# Reading an antibody interface with a GIY-YIG nuclease family protein

The target, a bacterial GIY-YIG nuclease family protein: MAVKRKTWLVYIVQCEDGTLYTGITNRLEHRLAMHNLGKGARYTQSRRPVTLVYQQNARNKSFAAKKEARIKSLSRQEKLTLIRKTSLNREPG

The starting antibody Fv: VH: QVQLVQSGAEVKKPGASVKVSCKASGYTFNAVTIHWVRQAPGQRLEWMGWIMLSSGKTRYSQKFQDRVTITRDTSTTTAYMELSSLRSEDTAVYYCALGLLLGLIIILDIWGQGTMVTVSS VL: DIVMTQSPDSLAVSLGERATINCKSSQSLQPGPDDPINLAWYQQKPGQPPNLLIYWASNRESGVPDRFSGSGSGTDFTLTISSLQAEDVAVYYCHQSNKSTSTFGGGTKVEIK

Co-folded model of the target and the binder:
């Protein structure tokens, strides 16, 4: 069975040093594996392992990119607040 | 709601070990840590260590590192704390608490009900 | 090792009056200028587990009454209860979480007088 339709999403990983990296993908498991193999992004390569702390589905790549830009504009504390609220509440389907 | 439910009270003799469980429920597990904090009667809270449920990575308080082992079972979302070579001063309530985000930035958001461990001859 | 020192050890305050609890850390609790201050306050009522009141020095947790406020930076922090209520009788702990470890202050017992 193929992975569910290439659903685009925005995600945040927390790096080993506590810093946060925001990206988009339609292959989340593969992207996380690439990060932890050092083949993901330059930022995360020296800060492995990374752990997924946030994801949000998007209608398509364009919407995922808009969500990514919004998250990247947040301060560190605002990102941590977003992550904490999402982790404490189940994401509506 | 997110909940932490701990195993029941225990009575132990000096020199024995105790293993307390902490089952997490009502939560999506990404980067959560389970912390163990104890409190002897009338005393302050003492942090013992944490485990990250996703990886099994642990950190221990220097005071307890030689006697405490924290483990987890991902299939049941349960953490365990085992304290060995018990002494009377280990008599305390042992709490588990859930921390969001990796142990670099800790907020202990949710606490278990506590487990009384009594060590007596 | 970060030492957390609370004062006073106990405090008796008349109903409706202000209660002030101080906490001092041996080191700054803000790693960088964009990082949160790794200081929290917990309330523990008799026979109950601790409950989070304030995180990142000044942020009130959801459901915490606005009479509770946290302030401070660097190494000096304060928890204030602007108008003490009967249900606020508890022990209050400050807590630091720098560098993957955790330390609690000694606690401050607050009572009605």
């Amino acid at each position: 069975m193929a992975v569910k339709r290439k659903t685009w999403l925005v995600y945040i990983v927390q790096c080993e040093d506590g810093t946060l990296y925001t990206g988009i993908t339609n292959r989340l498991e593969h992207r996380l594996a690439m990060h932890n193999l050092g083949k993901g992004a330059r930022y995360t390569q020296s800060r492995r392992p990374v752990t997924l702390v946030y994801q949000q589905n998007a209608r398509n790549k364009s919407f995922a990119a808009k969500k990514e830009a919004r998250i990247k504009s947040l301060s560190r504390q605002e990102k941590l607040t977003l992550i904490r609220k999402t982790s404490l509440n189940r994401e509506p389907g | 709601q997110v909940q932490l439910v701990q195993s029941g009270a225990e009575v132990k003799k000096p020199g024995a070990s105790v293993k307390v469980s902490c089952k997490a429920s009502g939560y999506t597990f990404n980067a959560v840590t389970i912390h163990w904090v104890r409190q002897a009667p009338g005393q302050r809270l003492e942090w013992m260590g944490w485990i990250m449920l996703s990886s099994g990575k642990t950190r221990y308080s220097q005071k307890f590192q030689d006697r405490v082992t924290i483990t987890r079972d991902t299939s049941t979302t349960t953490a365990y704390m085992e304290l060995s070579s018990l002494r009377s001063e280990d008599t305390a309530v042992y709490y588990c608490a859930l921390g969001l985000l990796l142990g670099l930035i800790i907020i202990l958001d949710i606490w278990g009900q506590g487990t009384m461990v009594t060590v007596s001859s | 090792d970060i030492v957390m020192t609370q004062s006073p050890d106990s405090l008796a305050v008349s109903l409706g009056e202000r209660a002030t609890i101080n906490c001092k850390s041996s080191q700054s609790l803000q790693p960088g200028p964009d990082d949160p201050i790794n200081l929290a306050w917990y309330q523990q009522k008799p026979g109950q587990p601790p409950n989070l009141l304030i995180y990142w020095a000044s942020n009130r947790e959801s459901g915490v009454p606005d009479r509770f406020s946290g302030s401070g930076s660097g190494t000096d922090f304060t928890l204030t209860i602007s108008s003490l209520q009967a249900e606020d009788v508890a022990v209050y702990y400050c807590h630091q979480s720098n560098k993957s470890t955790s330390t609690f202050g000694g606690g401050t017992k607050v009572e009605i007088k």

The site spans helices, strands and loops of the target. From the light chain, D35 forms a salt bridge with target R76, P36 rests against target Q77 and L80, and W56 also meets L80. Target R84 lies against light Y55 and pairs with light E61 and heavy D109. In CDR-H3, heavy L100 contacts target S87 and L88, heavy L102 contacts target Q14, and heavy L104 covers target D17 and G18. Heavy K57 pairs with target E16.

All structures and binding effects here are model predictions, and none is an experimental finding. Residues are numbered sequentially along each chain, without an antibody numbering scheme. Each step makes one replacement in the parent sequence, meaning the best design so far.

## Step 1: light D35S

How does light D35S stack up against the parent sequence on binding?

Result: Roughly level, by prediction. In CDR-L1, the aspartate's salt bridge with target R76 becomes a hydrogen bond from serine. A neutral polar partner appears to serve this arginine about as well as a charged one. The parent sequence keeps D35.

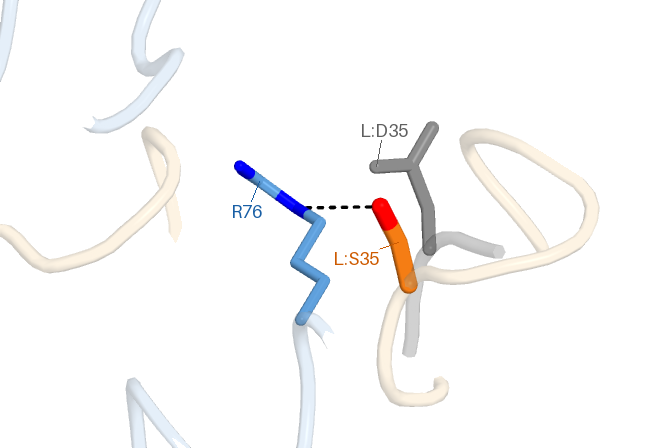
Light D35S beside target R76, with the old side chain gray, the new one orange and the target blue, as in every close-up. Only one of the repeated predictions is pictured each time, with dashes for its possible hydrogen bonds; only those that persist from model to model count as bonds in the text.

## Step 2: light D35Y

What binding outcome should we expect from light D35Y?

Result: Likely comparable to the parent sequence, which stays unchanged. Tyrosine gives up the salt bridge and lies against target R76 instead. Taken with serine, this suggests that the position tolerates quite different ways of meeting the arginine.

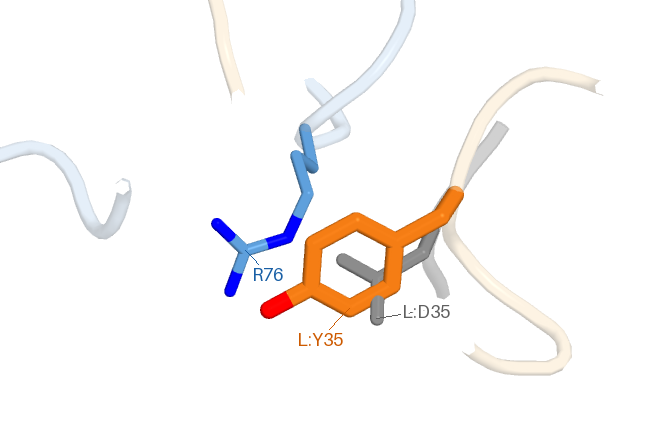
Light D35Y with target R76.

## Step 3: heavy N30T

True or false: heavy N30T would outperform the parent sequence in binding the target?

Result: False, the two are predicted to tie. This CDR-H1 asparagine only grazes target T51 and L52, and threonine makes no lasting contact. There seems to be little to lose here and nothing gained, so N30 stays.

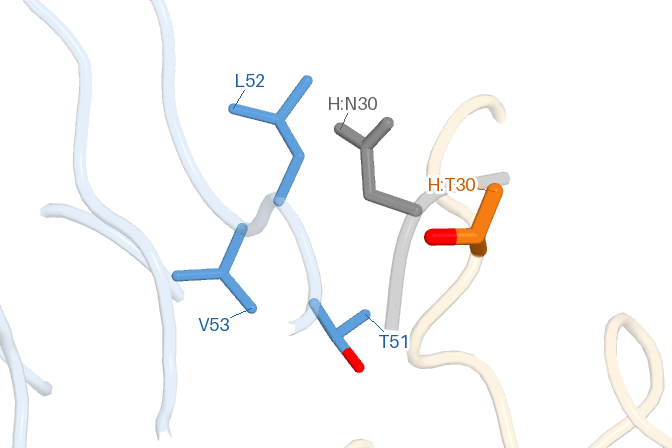
Heavy N30T near target T51, L52 and V53.

## Step 4: light W56R

What impact does light W56R have on binding strength?

Result: Predicted binding strength falls sharply. The CDR-L2 tryptophan lies against target L80, whereas the arginine variant cannot be placed reliably on the target, so its contacts are unknown. A plausible reading is that the leucine needs a broad nonpolar partner, which a flexible, charged side chain cannot supply. W56 stays.

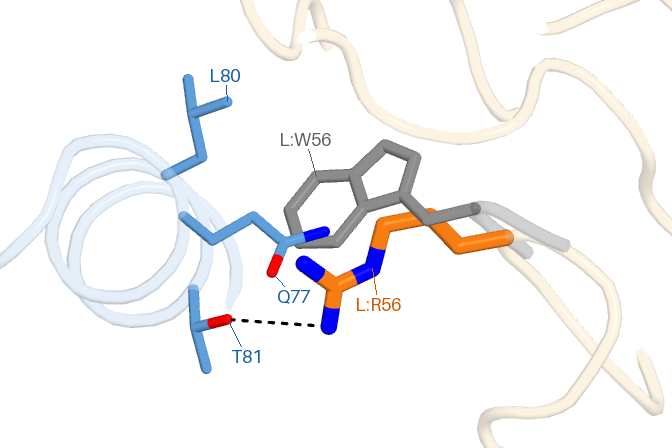
Light W56R with target Q77, L80 and T81.

## Step 5: light Y55F

Does light Y55F undermine what the parent sequence already does well?

Result: No, it is predicted to keep pace. This framework position contacts target R84 with either ring, suggesting that the tyrosine hydroxyl is dispensable. Heavy F29 also picks up a contact with target Y54, with no evident net benefit. The replacement is not carried forward.

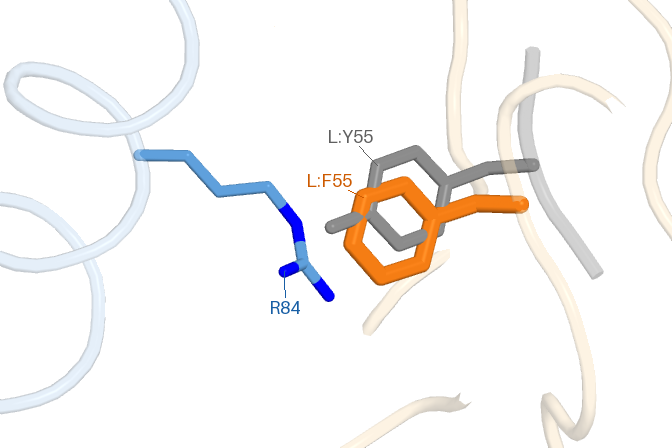
Light Y55F beside target R84.

## Step 6: light P36R

Is complex formation favoured or disfavoured by light P36R?

Result: Strongly disfavoured in the prediction. Proline in CDR-L1 fits against target Q77 and L80, and with arginine no dependable arrangement of the complex emerges. Proline may both shape the loop and supply a compact nonpolar surface, while arginine would bring bulk and positive charge near target R76. P36 stays.

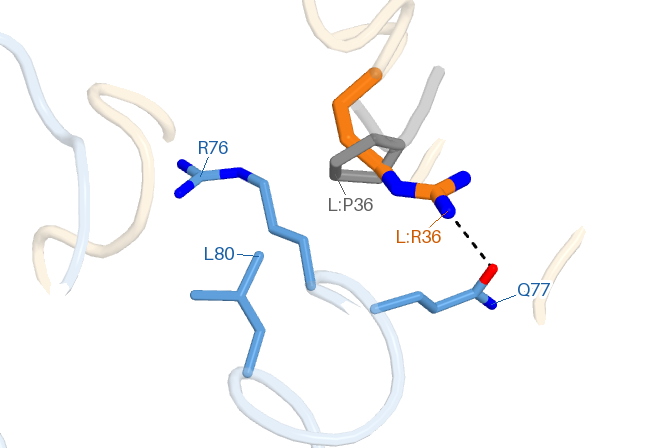
Light P36R with target R76, Q77 and L80.

## Step 7: heavy D109S

Where does heavy D109S stand against the parent sequence on binding?

Result: About level, as modelled. The CDR-H3 aspartate forms a salt bridge with target R84, while serine hydrogen-bonds to that arginine and touches target L88. These contacts may make up for the lost charge pair, or the pair may contribute little. D109 is retained.

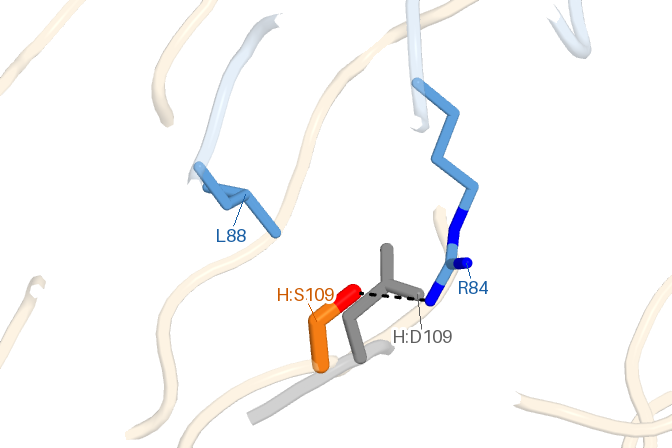
Heavy D109S with target R84 and L88.

## Step 8: heavy F29N

What is the expected binding outcome of heavy F29N?

Result: Likely improved relative to the parent sequence. Phenylalanine at this CDR-H1 position has no consistent contact with the target. Asparagine hydrogen-bonds to the backbone of target V53 and to target S87, and sits snugly against both residues. Its neighbour, heavy N30, gains a hydrogen bond to the backbone of target L52.

An amide can both donate and accept hydrogen bonds, which a phenyl ring cannot match, and this probably helps fasten the loop to the target strand. Heavy F29N joins the parent sequence.

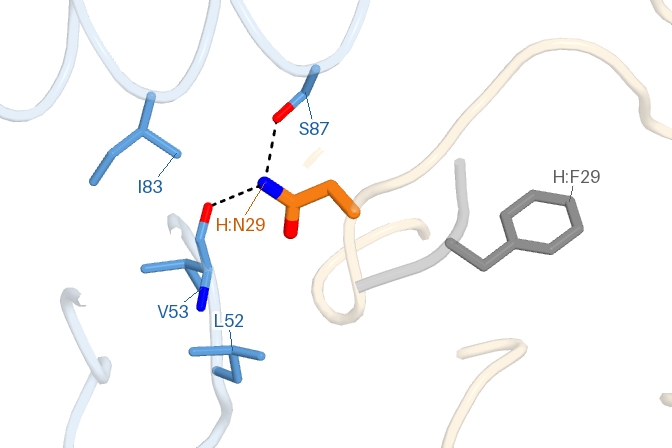
Heavy F29N among target L52, V53, I83 and S87.

## Step 9: heavy G103Q

True or false: heavy G103Q would bind better than the parent sequence?

Result: False, it is predicted to underperform. Glycine in CDR-H3 hydrogen-bonds through its backbone to target Q14, whereas glutamine only brushes target Q14, G18 and R76. Heavy L104 loses its contacts with target D17 and G18, and heavy N30 loses its bond to target L52. Adding a side chain seems to disturb how the loop sits. G103 stays.

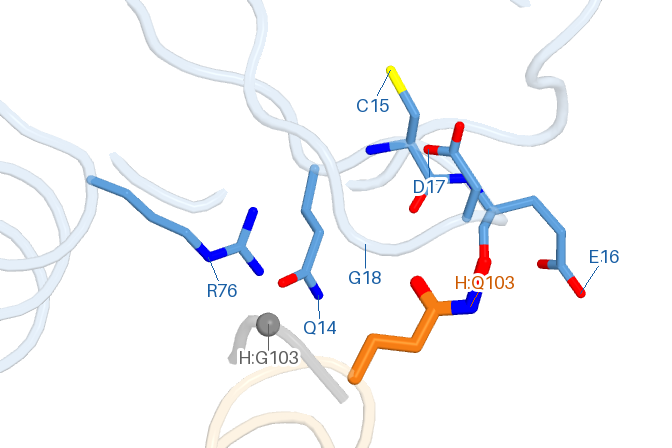
Heavy G103Q with target Q14 through G18 and R76.

## Step 10: heavy G103L

How does heavy G103L affect binding strength?

Result: Computed binding strength decreases. Yet leucine keeps the backbone hydrogen bond to target Q14 and adds packing against target G18, R76 and L80, while heavy L102 also reaches L80. The contacts do not explain the decline. Since glutamine and leucine both fall behind, the loop may depend on glycine's small size or backbone freedom. The parent sequence keeps it.

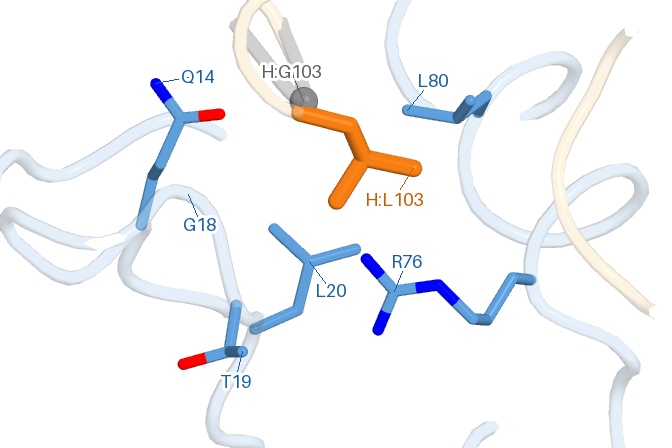
Heavy G103L with target residues including Q14, G18, R76 and L80.

## Step 11: heavy L104Y

Does heavy L104Y weaken the parent sequence's hold on the target?

Result: No, predicted binding keeps pace. Tyrosine preserves this CDR-H3 position's packing against target D17 and G18 and adds a hydrogen bond to the backbone of target E16. Elsewhere, heavy T28 bonds to the backbone of target T86 and heavy L102 meets target L80, but heavy K57 loses its salt bridge with target E16. Gains and losses may cancel. L104 stays.

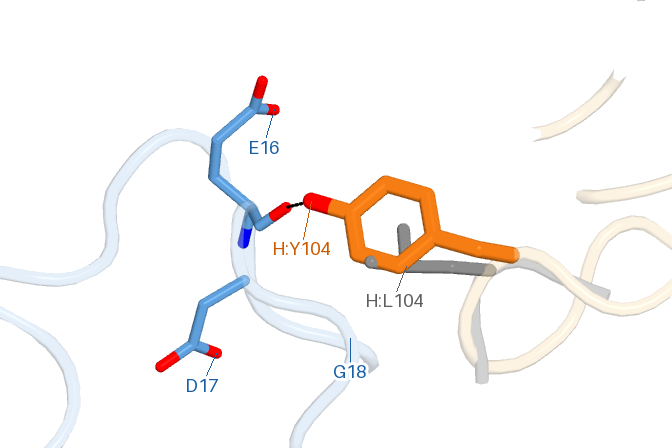
Heavy L104Y beside target E16, D17 and G18.

## Step 12: heavy N30D

Does heavy N30D favour or disfavour formation of the complex?

Result: Formation is predicted to be favoured. The asparagine's hydrogen bond to the backbone of target L52 gives way to a bond directly between the two backbones. Light K99 gains a salt bridge with target E16, while heavy L100 loses contact with target R84 and heavy L104 with target D17.

The new carboxylate has no salt bridge of its own, so the benefit may come from a shift in how CDR-H1 and the rest of the antibody settle. Heavy N30D joins heavy F29N in the parent sequence.

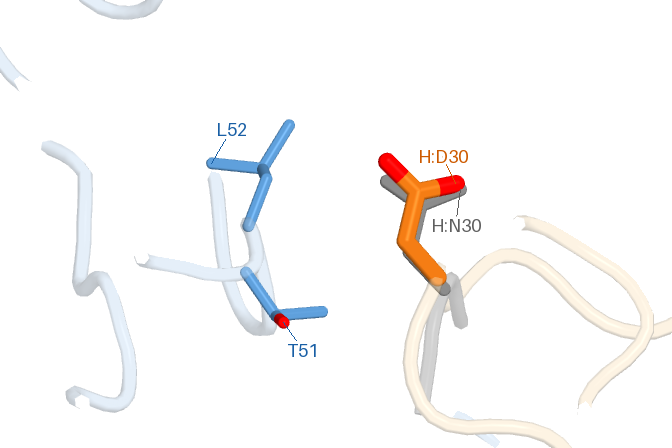
Heavy N30D with target T51 and L52.

## Step 13: heavy D109V

How does heavy D109V compare with the parent sequence on binding?

Result: Roughly even, by prediction. Valine keeps the aspartate's contact with target L88 but cannot form its salt bridge with target R84. Light D35 gains packing against target R76, while heavy G26, L102 and L104 lose contacts with target N89, V53 and G18, respectively. As with serine, the charge appears optional, perhaps because light E61 also pairs with target R84. D109 stays.

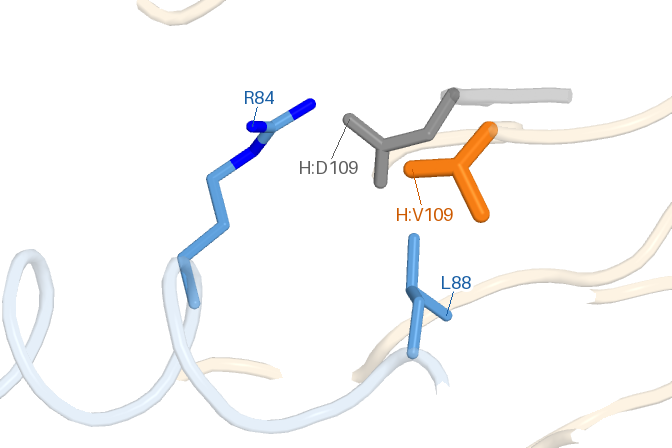
Heavy D109V with target R84 and L88.

## Step 14: heavy T58I

What should we expect for binding with heavy T58I?

Result: Likely comparable to the parent sequence. Neither threonine nor isoleucine at this CDR-H2 position engages the target consistently, which probably explains the tolerance. The backbone hydrogen bond from heavy G26 to target N89 disappears without an evident cost. T58 is retained.

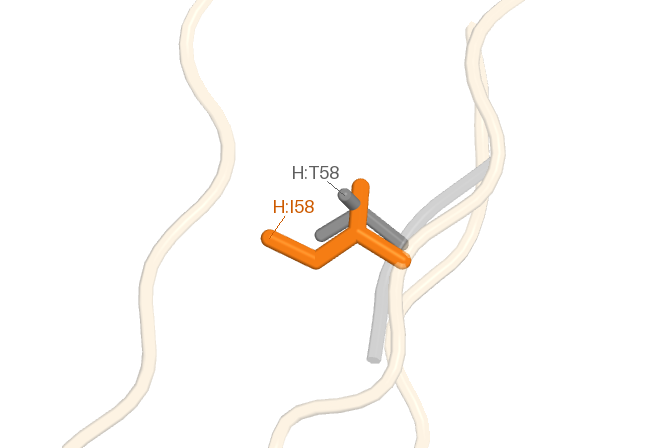
Heavy T58I, with no target residue close enough to draw.

## Step 15: light P31Y

True or false: light P31Y would surpass the parent sequence in binding?

Result: False, the prediction is a tie. Neither residue at this CDR-L1 position keeps contact with the target, though heavy L104 regains its packing against target D17. Unlike light P36, this proline lies off the binding surface, which may be why it can be exchanged. The parent sequence is unchanged.

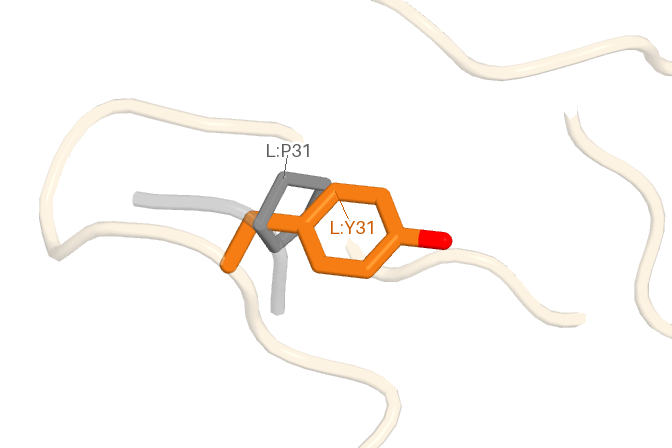
Light P31Y, with no target residue near enough to be shown.

## The final design: heavy F29N + N30D

The best design carries heavy F29N + N30D. It is predicted to bind far better than the starting antibody, and confidence in its modelled interface is moderate.

Its sequence: VH: QVQLVQSGAEVKKPGASVKVSCKASGYTNDAVTIHWVRQAPGQRLEWMGWIMLSSGKTRYSQKFQDRVTITRDTSTTTAYMELSSLRSEDTAVYYCALGLLLGLIIILDIWGQGTMVTVSS VL: DIVMTQSPDSLAVSLGERATINCKSSQSLQPGPDDPINLAWYQQKPGQPPNLLIYWASNRESGVPDRFSGSGSGTDFTLTISSLQAEDVAVYYCHQSNKSTSTFGGGTKVEIK

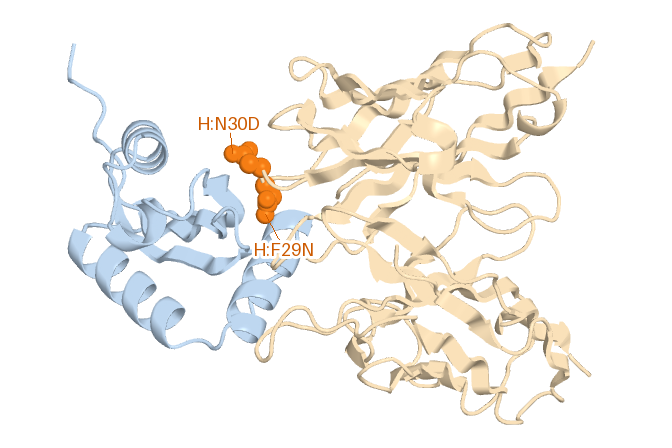
The whole final complex, with the target pale blue, the binder pale orange and the side chains that differ from the start as orange spheres.

## What does this target want from a binder?

Along the strand at target L52 and V53, the predictions favour hydrogen bonds to the backbone. Asparagine at heavy 29 links target V53 with S87, and aspartate at heavy 30, tested only alongside that asparagine, accompanies direct backbone pairing with target L52.

Around target L80, they favour nonpolar rings: proline at light 36 and tryptophan at light 56. In CDR-H3, they favour glycine at heavy 103, whose backbone bonds to target Q14 while nearby heavy leucines cover target G18, V53, I83, R84 and L88.

There is more latitude elsewhere. Either aromatic residue tried serves at light 55, and leucine or tyrosine serves at heavy 104. The salt bridges from light D35 and heavy D109 can each be given up with little predicted change, though their joint removal is untested.

The predictions argue against arginine at light 36 or 56 and against bulky side chains at heavy 103, even one that adds contacts.